The binder covered a mixed surface on its target, a RimI-like ribosomal protein S18 acetylase from Flavobacterium. Helices offered methionines and aromatic rings, while neighboring strands and loops added aliphatic side chains and several charges.

Target sequence: MIVIQNNSDYSFTDVRAIAQEVWPKTYGSILSQAQLDYMMDMMYSIEALQRQANEKQHQFIVAKENDISVGFASYEFDCNRTKKTKIHKIYVLSTQQGKGTGKILLDFIADEAKRQHNTAIFLNVNKYNSAQHFYMKLGFDIIEEEVIDIGSGYVMDDFVMEKEI

The starting design was a 67-residue minibinder: MTREELLEKAKGASKEEKINLILEFYRDHSEKGVKLEKEDLKALIEIAAEEEDEQLAIFFIAAFARQ

Here is the predicted structure of the unmutated complex.
């Protein structure tokens, strides 16, 4: 049974631990351990997570299975004063494949967004990331494509995916 | 644009302006075939992370690793 932990005493240790497990599996073929450690310090140190929560108003939740933390997400209500909730982070351990843990996280965020009188939840996903199919299955639609020329024939090509709530 | 100019222009800039500045800085080095130094990369990543653009921060790290 998956339970969402949402309280004022965020366990950022759990968030960091999940990120530390997911990131090497996701990026380890292109990043060295030193580069992975650098990213963890920049974006997932306890201090960095505290700044996100306290200064950027990001909300954090942790999904637990039998008291084991197996996923997390962060989101921001009324992002840019649009009455839409932006999902900034969503990560689930690979051991959770097929268990619906990502849906449970997203459904919780949608309910929280409704209570804040937001009309949609949205996120960015790279165009070539297969996760877009997962979001479409859950009722997200592509509402925008962001193509940013970054030189030397490279582009950042992201979809903005949104679910009305 | 130099790293010092980037950091100065980013002060007080909007999110959109900051993202455009770091993309311009990266593109300028890339198009001229000039490798980013460690401190250049650090500045790019810090600005992307400050604006919570995690995907852009990941891109700069990966690009630096491949140069």
């Amino acid at each position: 049974m998956i339970v969402i932990q949402n309280n004022s005493d965020y366990s950022f240790t759990d968030v960091r631990a999940i990120a530390q497990e997911v990131w090497p599996k996701t990026y380890g073929s292109i990043l060295s351990q030193a580069q992975l450690d650098y990213m963890m310090d920049m974006m997932y140190s306890i201090e960095a997570l505290q700044r996100q929560a306290n200064e950027k108003q990001h909300q954090f939740i942790v999904a637990k299975e039998n008291d084991i933390s197996v996923g997390f997400a962060s989101y921001e209500f009324d992002c840019n004063r649009t009455k839409k909730t932006k999902i900034h982070k969503i990560y689930v351990l690979s051991t959770q494949q097929g268990k619906g843990t990502g849906k449970i996280l997203l459904d919780f965020i949608a309910d929280e967004a409704k209570r804040q009188h937001n009309t949609a939840i949205f996120l960015n996903v790279n165009k070539y990331n297969s996760a877009q199919h997962f979001y479409m299955k859950l009722g997200f639609d592509i509402i925008e494509e962001e193509v940013i020329d970054i030189g030397s024939g490279y582009v950042m090509d992201d979809f903005v995916m949104e679910k009305e709530i | 644009m130099t790293r010092e100019e980037l950091l100065e222009k980013a002060k007080g800039a909007s999110k959109e302006e900051k993202i455009n500045l770091i993309l311009e800085f990266y593109r300028d080095h890339s198009e001229k075939g000039v490798k980013l130094e460690k401190e250049d990369l650090k500045a790019l990543i810090e600005i992307a992370a400050e604006e919570e653009d995690e995907q852009l921060a990941i891109f700069f790290i990966a690009a630096f690793a491949r140069q």

Its fourth helix lay against the target's Trp23, Tyr27, Met39 and Met43, its third ran past Tyr38 and Met42, and its second met the stretch from Ile148 to Ser152. Each step applied script-chosen mutations to the running best. All structures here were modeled, and every verdict on binding is a prediction drawn from them, not a measurement.

## Step 1: Leu23Phe and Glu54His

The binder's Leu23, in helix 2, rested on the target's Ile148. Its Glu54, in helix 4, lay against target residues Trp23, Met43 and Tyr44 and hydrogen-bonded to Tyr44 and Tyr91.

The variant ranked worse, and could not be placed reliably on the target. Histidine may have been a poor substitute for a carboxylate accepting bonds from two tyrosines, though the bulkier phenylalanine could also have contributed.

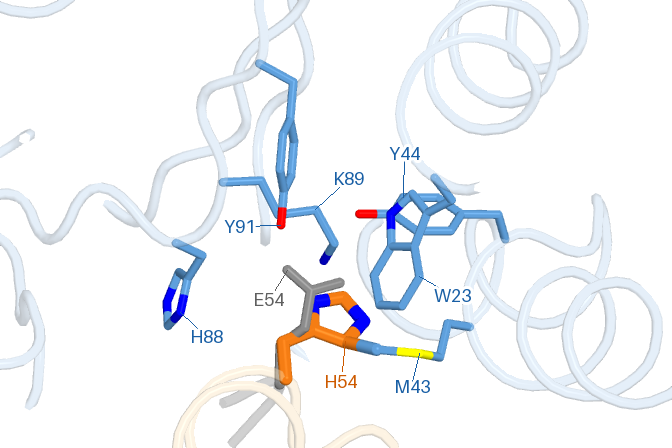
Glu54His, with the old side chain in gray, the new one in orange and target residues, including Trp23, Tyr44 and Tyr91, in blue. These views use one predicted model apiece and draw its polar contacts as dashes; only those that persist from model to model count as bonds in the text.

## Step 2: Glu54Lys and Ile58Phe

This step reversed the charge of the tyrosine-bonded Glu54 and enlarged Ile58, which sat one turn along against the target's Trp23 and Tyr27.

Computed binding went down, with no dependable arrangement of the complex. Lysine cannot accept those hydrogen bonds and might have been repelled by the target's Lys89, but its effect was not separated from phenylalanine's.

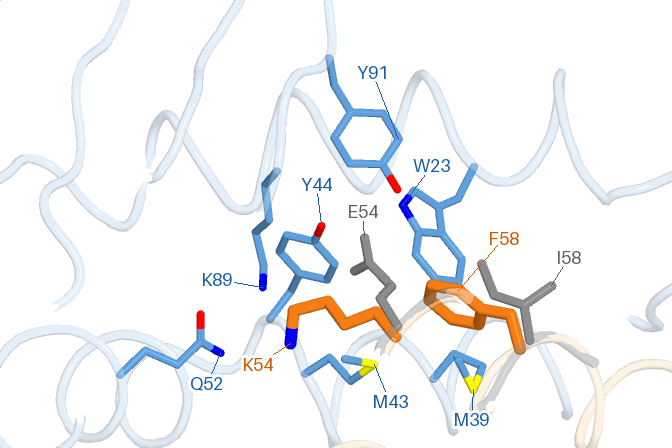
Glu54Lys and Ile58Phe, laid onto the earlier design's pose near target Trp23, Tyr44 and Lys89.

## Step 3: Ser30Gly and Gln55Met

Ser30, in binder helix 2, hydrogen-bonded to the target's Ser152. Gln55, in helix 4, only grazed target Tyr27 and Met156.

The ranking stayed about level, and neither mutation was kept. Glycine made no lasting contact and methionine remained as peripheral as glutamine, suggesting that the serine's bond was worth little.

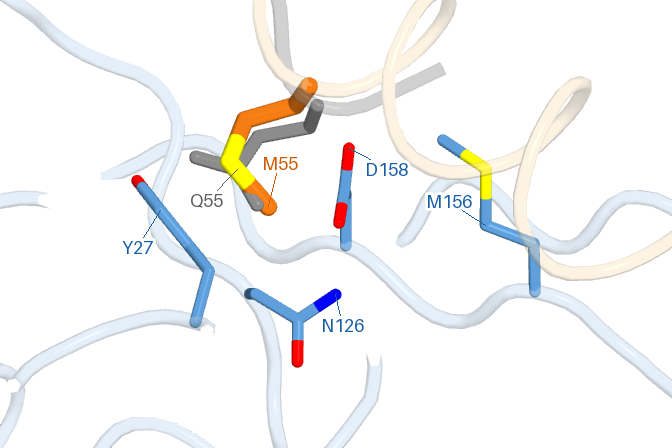
Gln55Met beside the target's Tyr27 and Met156.

## Step 4: Ala49Phe and Glu52Gly

Ala49, in helix 3, touched the target's Met43. Glu52, in the following loop, leaned on target Gln52 and His58 and formed a salt bridge with Lys89.

The predicted effect was neutral, so the starting design stayed. Phenylalanine reached target Met43, Tyr44, Gln52 and Lys89, while glycine gave up the salt bridge and merely brushed His88. A gain and a loss may have canceled, or neither mattered much.

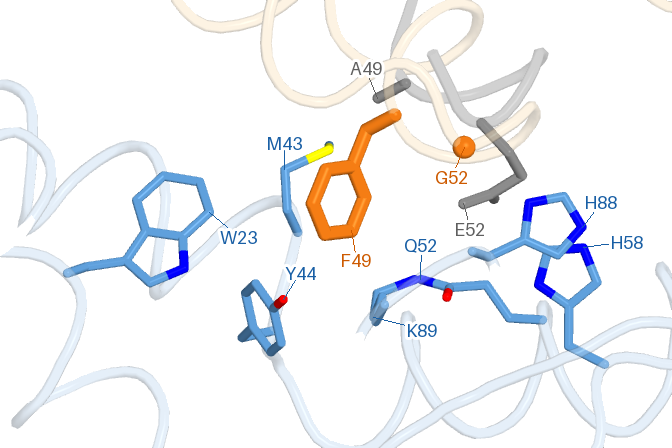
Glu52Gly and Ala49Phe among target Met43, Tyr44, Gln52 and Lys89.

## Step 5: Glu50Asp and Glu54Arg

Glu50, in helix 3, made a backbone hydrogen bond to the target's Lys56, while Glu54 linked target Tyr44 and Tyr91.

This pair ranked worse and gave no trustworthy pose. Aspartate keeps both backbone and charge, so the likelier culprit was arginine, a long, positive hydrogen-bond donor replacing an acceptor.

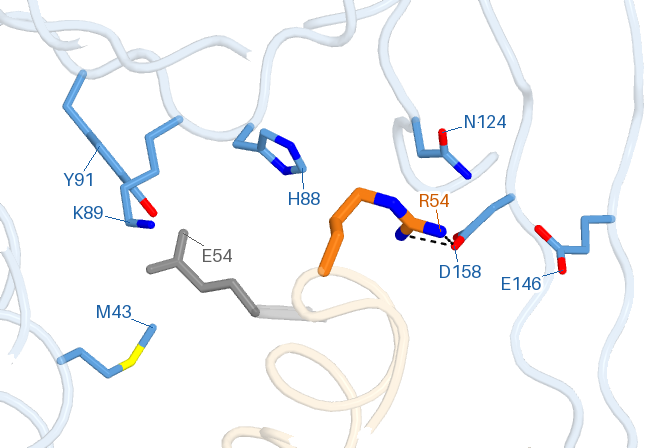
Glu54Arg with the target's Met43, His88, Lys89 and Tyr91.

## Step 6: Glu54Asn and Ala57Leu

Here Glu54, the partner of the two target tyrosines, became a neutral amide. Ala57, also in helix 4, had only skimmed the target's Met39 and Met43.

The predicted effect was negative, and the binder's placement became uncertain. Asparagine can accept hydrogen bonds, but perhaps lacked the reach or charge needed. Leucine might also have crowded the methionines.

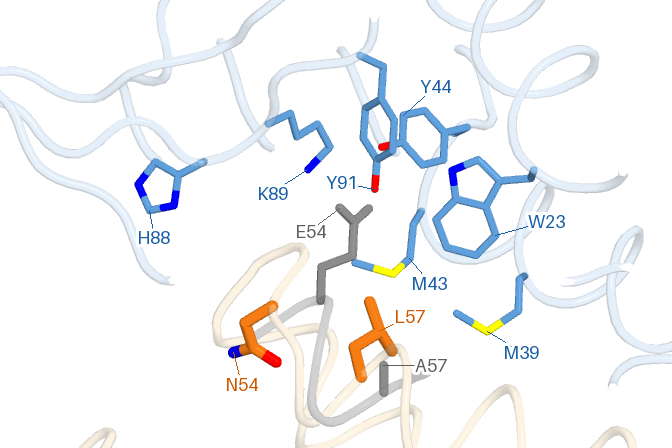
Glu54Asn and Ala57Leu, superimposed on the earlier pose with target Met39, Met43, Tyr44 and Tyr91.

## Step 7: Ile45Leu and Glu54Asn

The same replacement of Glu54 came with a change at Ile45, which rested on the target's Tyr38 from helix 3.

Computed binding fell, again without a credible pose. Every variant lacking Glu54 had now fared this way, whatever its second mutation. That pointed strongly to the glutamate as an anchor, although it was never changed alone.

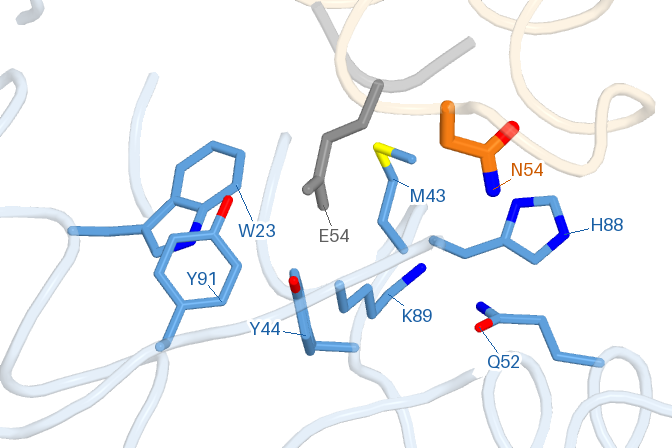
Glu54Asn, overlaid on the earlier pose beside target Trp23, Tyr44 and Tyr91.

## Step 8: Lys15Arg and Ala62Ile

Lys15, in helix 2, sat near another positive charge, the target's Lys86. Ala62, in helix 4, scarcely reached target Ile30 and Leu31.

Computed binding went up sharply, and this became the running best. Ile62 settled against the target's Tyr27 and Ile30, while Arg15 still faced Lys86. Filling a hydrophobic gap with a branched side chain was the more plausible explanation, though the mutations were only tested together.

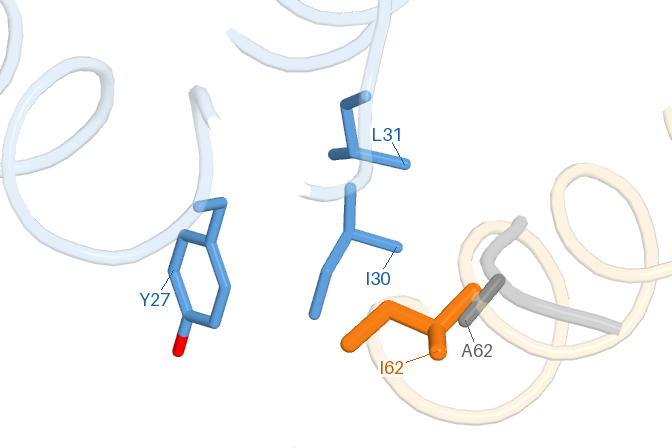
Ala62Ile next to the target's Tyr27, Ile30 and Leu31.

## Step 9: Glu52Asp and Ala65Lys

In the new running best, Glu52 lay against target Gln52, Lys56 and His58. Ala65, late in helix 4, lightly touched target Ile30, Leu31 and Gln35.

The variant ranked worse and was dropped. Lys65 hydrogen-bonded to the target's Gln35 and the backbone of Ile30, while the shorter Asp52 lost touch with Lys56. The new bonds may not have repaid the cost of stripping water from a lysine.

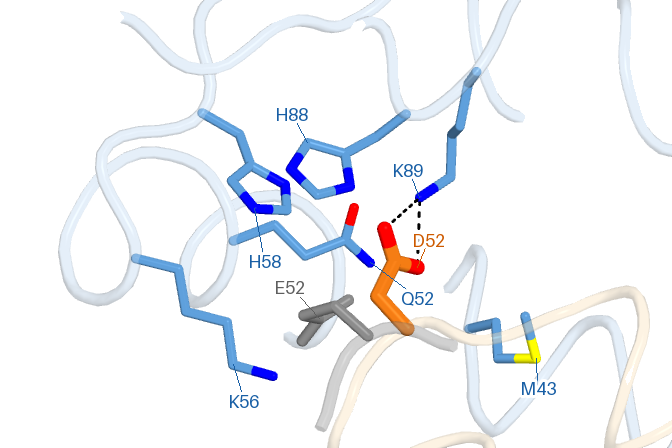
Glu52Asp near target Gln52, Lys56 and His58.

## Step 10: Glu31Asp and Glu46Arg

Glu31, in helix 2, touched the target's Gly151, close to the likewise negative Asp149. Glu46, in helix 3, lay on target Met42.

The predicted effect was positive, and both mutations were carried forward. Asp31 kept its Gly151 contact, hydrogen-bonded to the backbone of target Ser152 and no longer sat close to Asp149. Arg46 still lay on Met42. The added bond and reduced repulsion could explain the gain, but arginine may have shared in it.

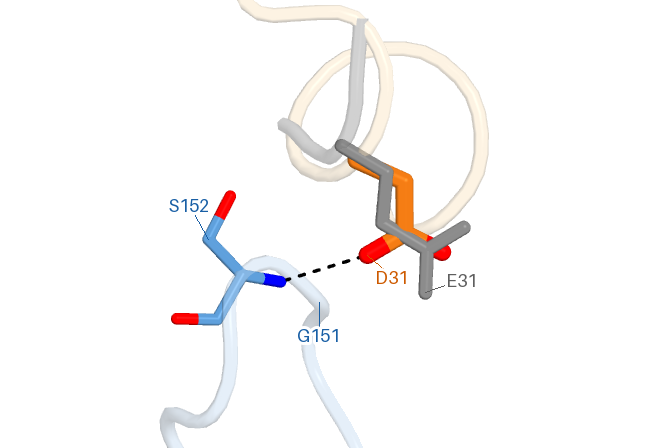
Glu31Asp alongside the target's Gly151 and Ser152.

## Step 11: Arg27Lys and Ile58Leu

Arg27, in helix 2, stretched along target Asp149, Ile150 and Gly151, hydrogen-bonding to the backbone of Asp149. Ile58 met the rings of target Trp23 and Tyr27.

Computed binding hardly moved, leaving the running best in place. Lys27 traded the backbone bond for a salt bridge with Asp149, and Leu58 held both rings while adding target Met39. Each conservative replacement apparently did its predecessor's job.

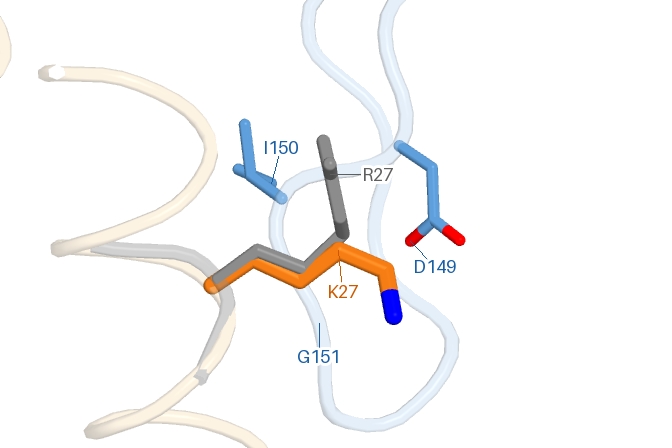
Arg27Lys with target Asp149, Ile150 and Gly151.

## Step 12: Leu56Ser and Ile61Val

Both mutations shortened side chains in helix 4. Leu56 by now only grazed the target's Met156, while Ile61 nestled among target Leu31, Gln35 and Met39.

The design ranked far worse. Ser56 made contact with Met156, but Val61 no longer reached Gln35, and the binder's Ser30 lost a hydrogen bond to the backbone of target Ile150. Removing hydrophobic bulk may have loosened the interface or the binder's own fold.

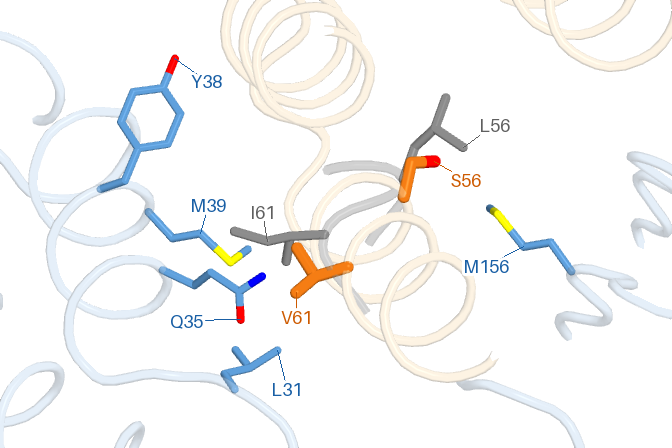
Ile61Val and Leu56Ser with the target's Leu31, Gln35, Met39 and Met156.

## Step 13: Tyr26Leu and Ile61Val

Ile61 was again trimmed within its cluster of target Leu31, Gln35 and Met39. The other site was Tyr26, which rested on target Ile150 from helix 2.

Computed binding dropped steeply. Both new residues kept their predecessors' partners, so their contacts did not explain the loss, though Ser30 again lost its backbone bond. Two large declines sharing Val61 suggested that isoleucine's extra carbon mattered, without clearing either accompanying mutation.

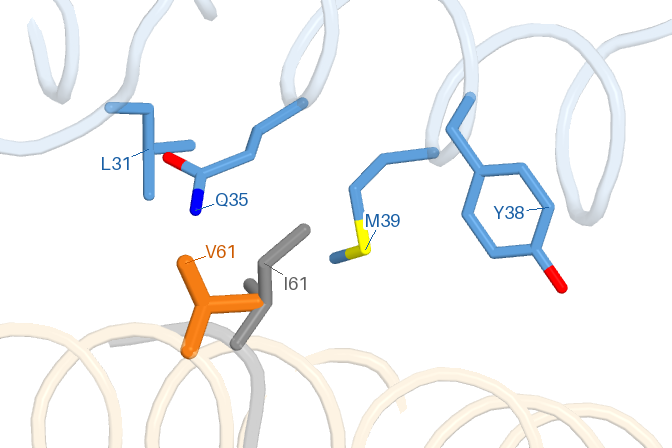
Ile61Val among target Leu31, Gln35, Tyr38 and Met39.

## Step 14: Glu52Asp and Phe59Arg

The loop residue Glu52 hydrogen-bonded to target Gln52 and touched Lys56 and His58. Phe59, in helix 4, covered the target's Ile150 and Met156.

The predicted effect was strongly negative. Asp52 formed a salt bridge with Lys56, and Arg59 paired with target Glu146 and Asp158 but left Ile150. Salt bridges probably could not replace a ring on a hydrophobic patch. Still, Asp52 had also appeared in step 9 and may have shared the blame.

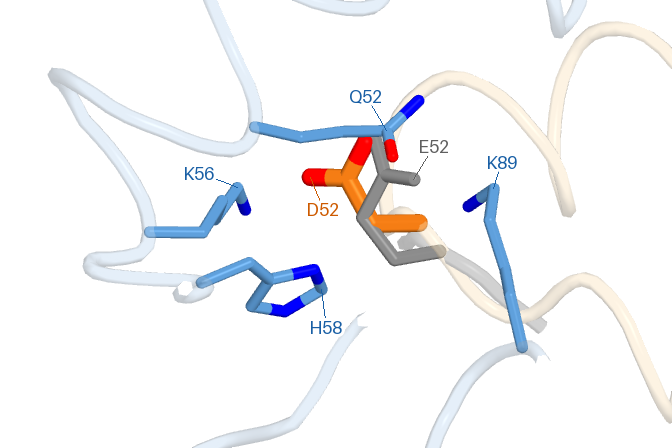
Glu52Asp beside target Gln52, Lys56, His58 and Lys89.

## Step 15: Glu52Gly and Gln55Gly

This step removed two side chains. Glu52 had engaged target Gln52, Lys56 and His58, whereas Gln55 had no consistent partner on the target.

The variant ranked better and became the running best. Gly52 made only glancing contacts and Gly55 none that lasted. Elsewhere, Arg15 gained a salt bridge to target Glu76 and a hydrogen bond to Asn80, and Tyr26 bonded to the backbone of target Ile150, while Arg27 let go of Asp149 and Ile150. Added flexibility may have let the binder resettle. Since Gly52 brought no net gain in step 4, any benefit from it probably depended on context.

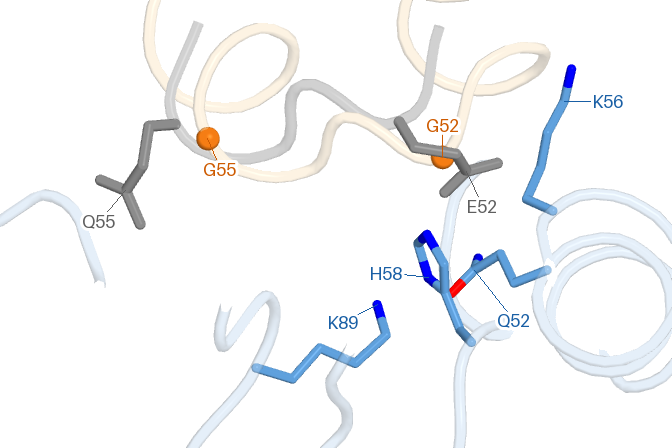
Glu52Gly and Gln55Gly with target Gln52, Lys56, His58 and Lys89.

## Step 16: Glu51Tyr and Arg66Ser

Glu51, in helix 3, formed a salt bridge with the target's Lys56. Arg66, in helix 4, leaned on target Ile30.

Computed binding went down a long way, and the pair was discarded. Tyr51 hydrogen-bonded to target Glu55 and lay against Lys56, while Ser66 bonded to target Tyr154. The binder shifted, and Arg15 lost Glu76 and Asn80. Either original side chain may have helped hold it in position.

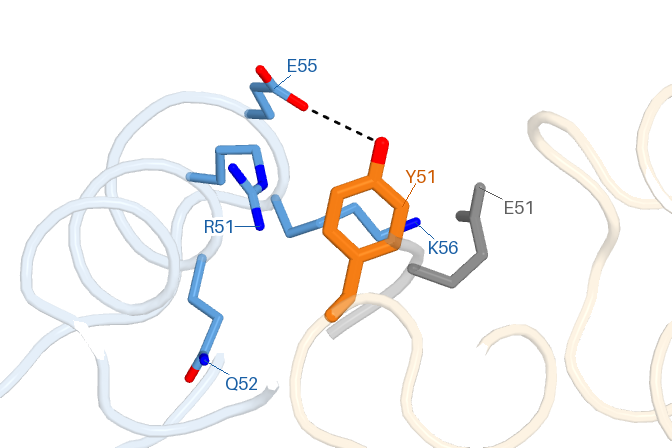
Glu51Tyr near the target's Arg51, Gln52, Glu55 and Lys56.

## The design and its target

The overall best was the design from step 15: MTREELLEKAKGASREEKINLILEFYRDHSDKGVKLEKEDLKALIRIAAEEGDEGLAIFFIIAFARQ

It carried Lys15Arg, Glu31Asp, Glu46Arg, Glu52Gly, Gln55Gly and Ala62Ile, ranked far better than the start, and had a confidently predicted interface.

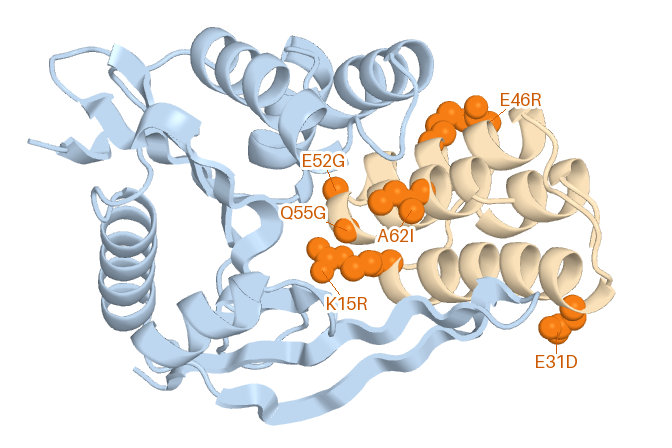
The whole final complex, with the target in pale blue, the binder in pale orange and side chains that differ from the start as orange spheres.

The predictions favored a glutamate at binder position 54, bonded to the target's Tyr44 and Tyr91 and paired with Lys89. Around it they favored a well-filled hydrophobic face on helix 4: isoleucine or leucine at 58 against target Trp23 and Tyr27, phenylalanine at 59 over Ile150 and Met156, isoleucine at 61 against Leu31 and Met39, and isoleucine at 62 against Tyr27 and Ile30.

At the edges, the preferred models matched binder Arg15 with target Glu76 and binder Glu51 with target Lys56, with a short acid at 31 and glycines at 52 and 55. Because mutations came in pairs, these preferences remain inferences. The predictions argued against replacing Glu54, shrinking Ile61, placing aspartate at 52, or trading hydrophobic packing for extra polar bonds.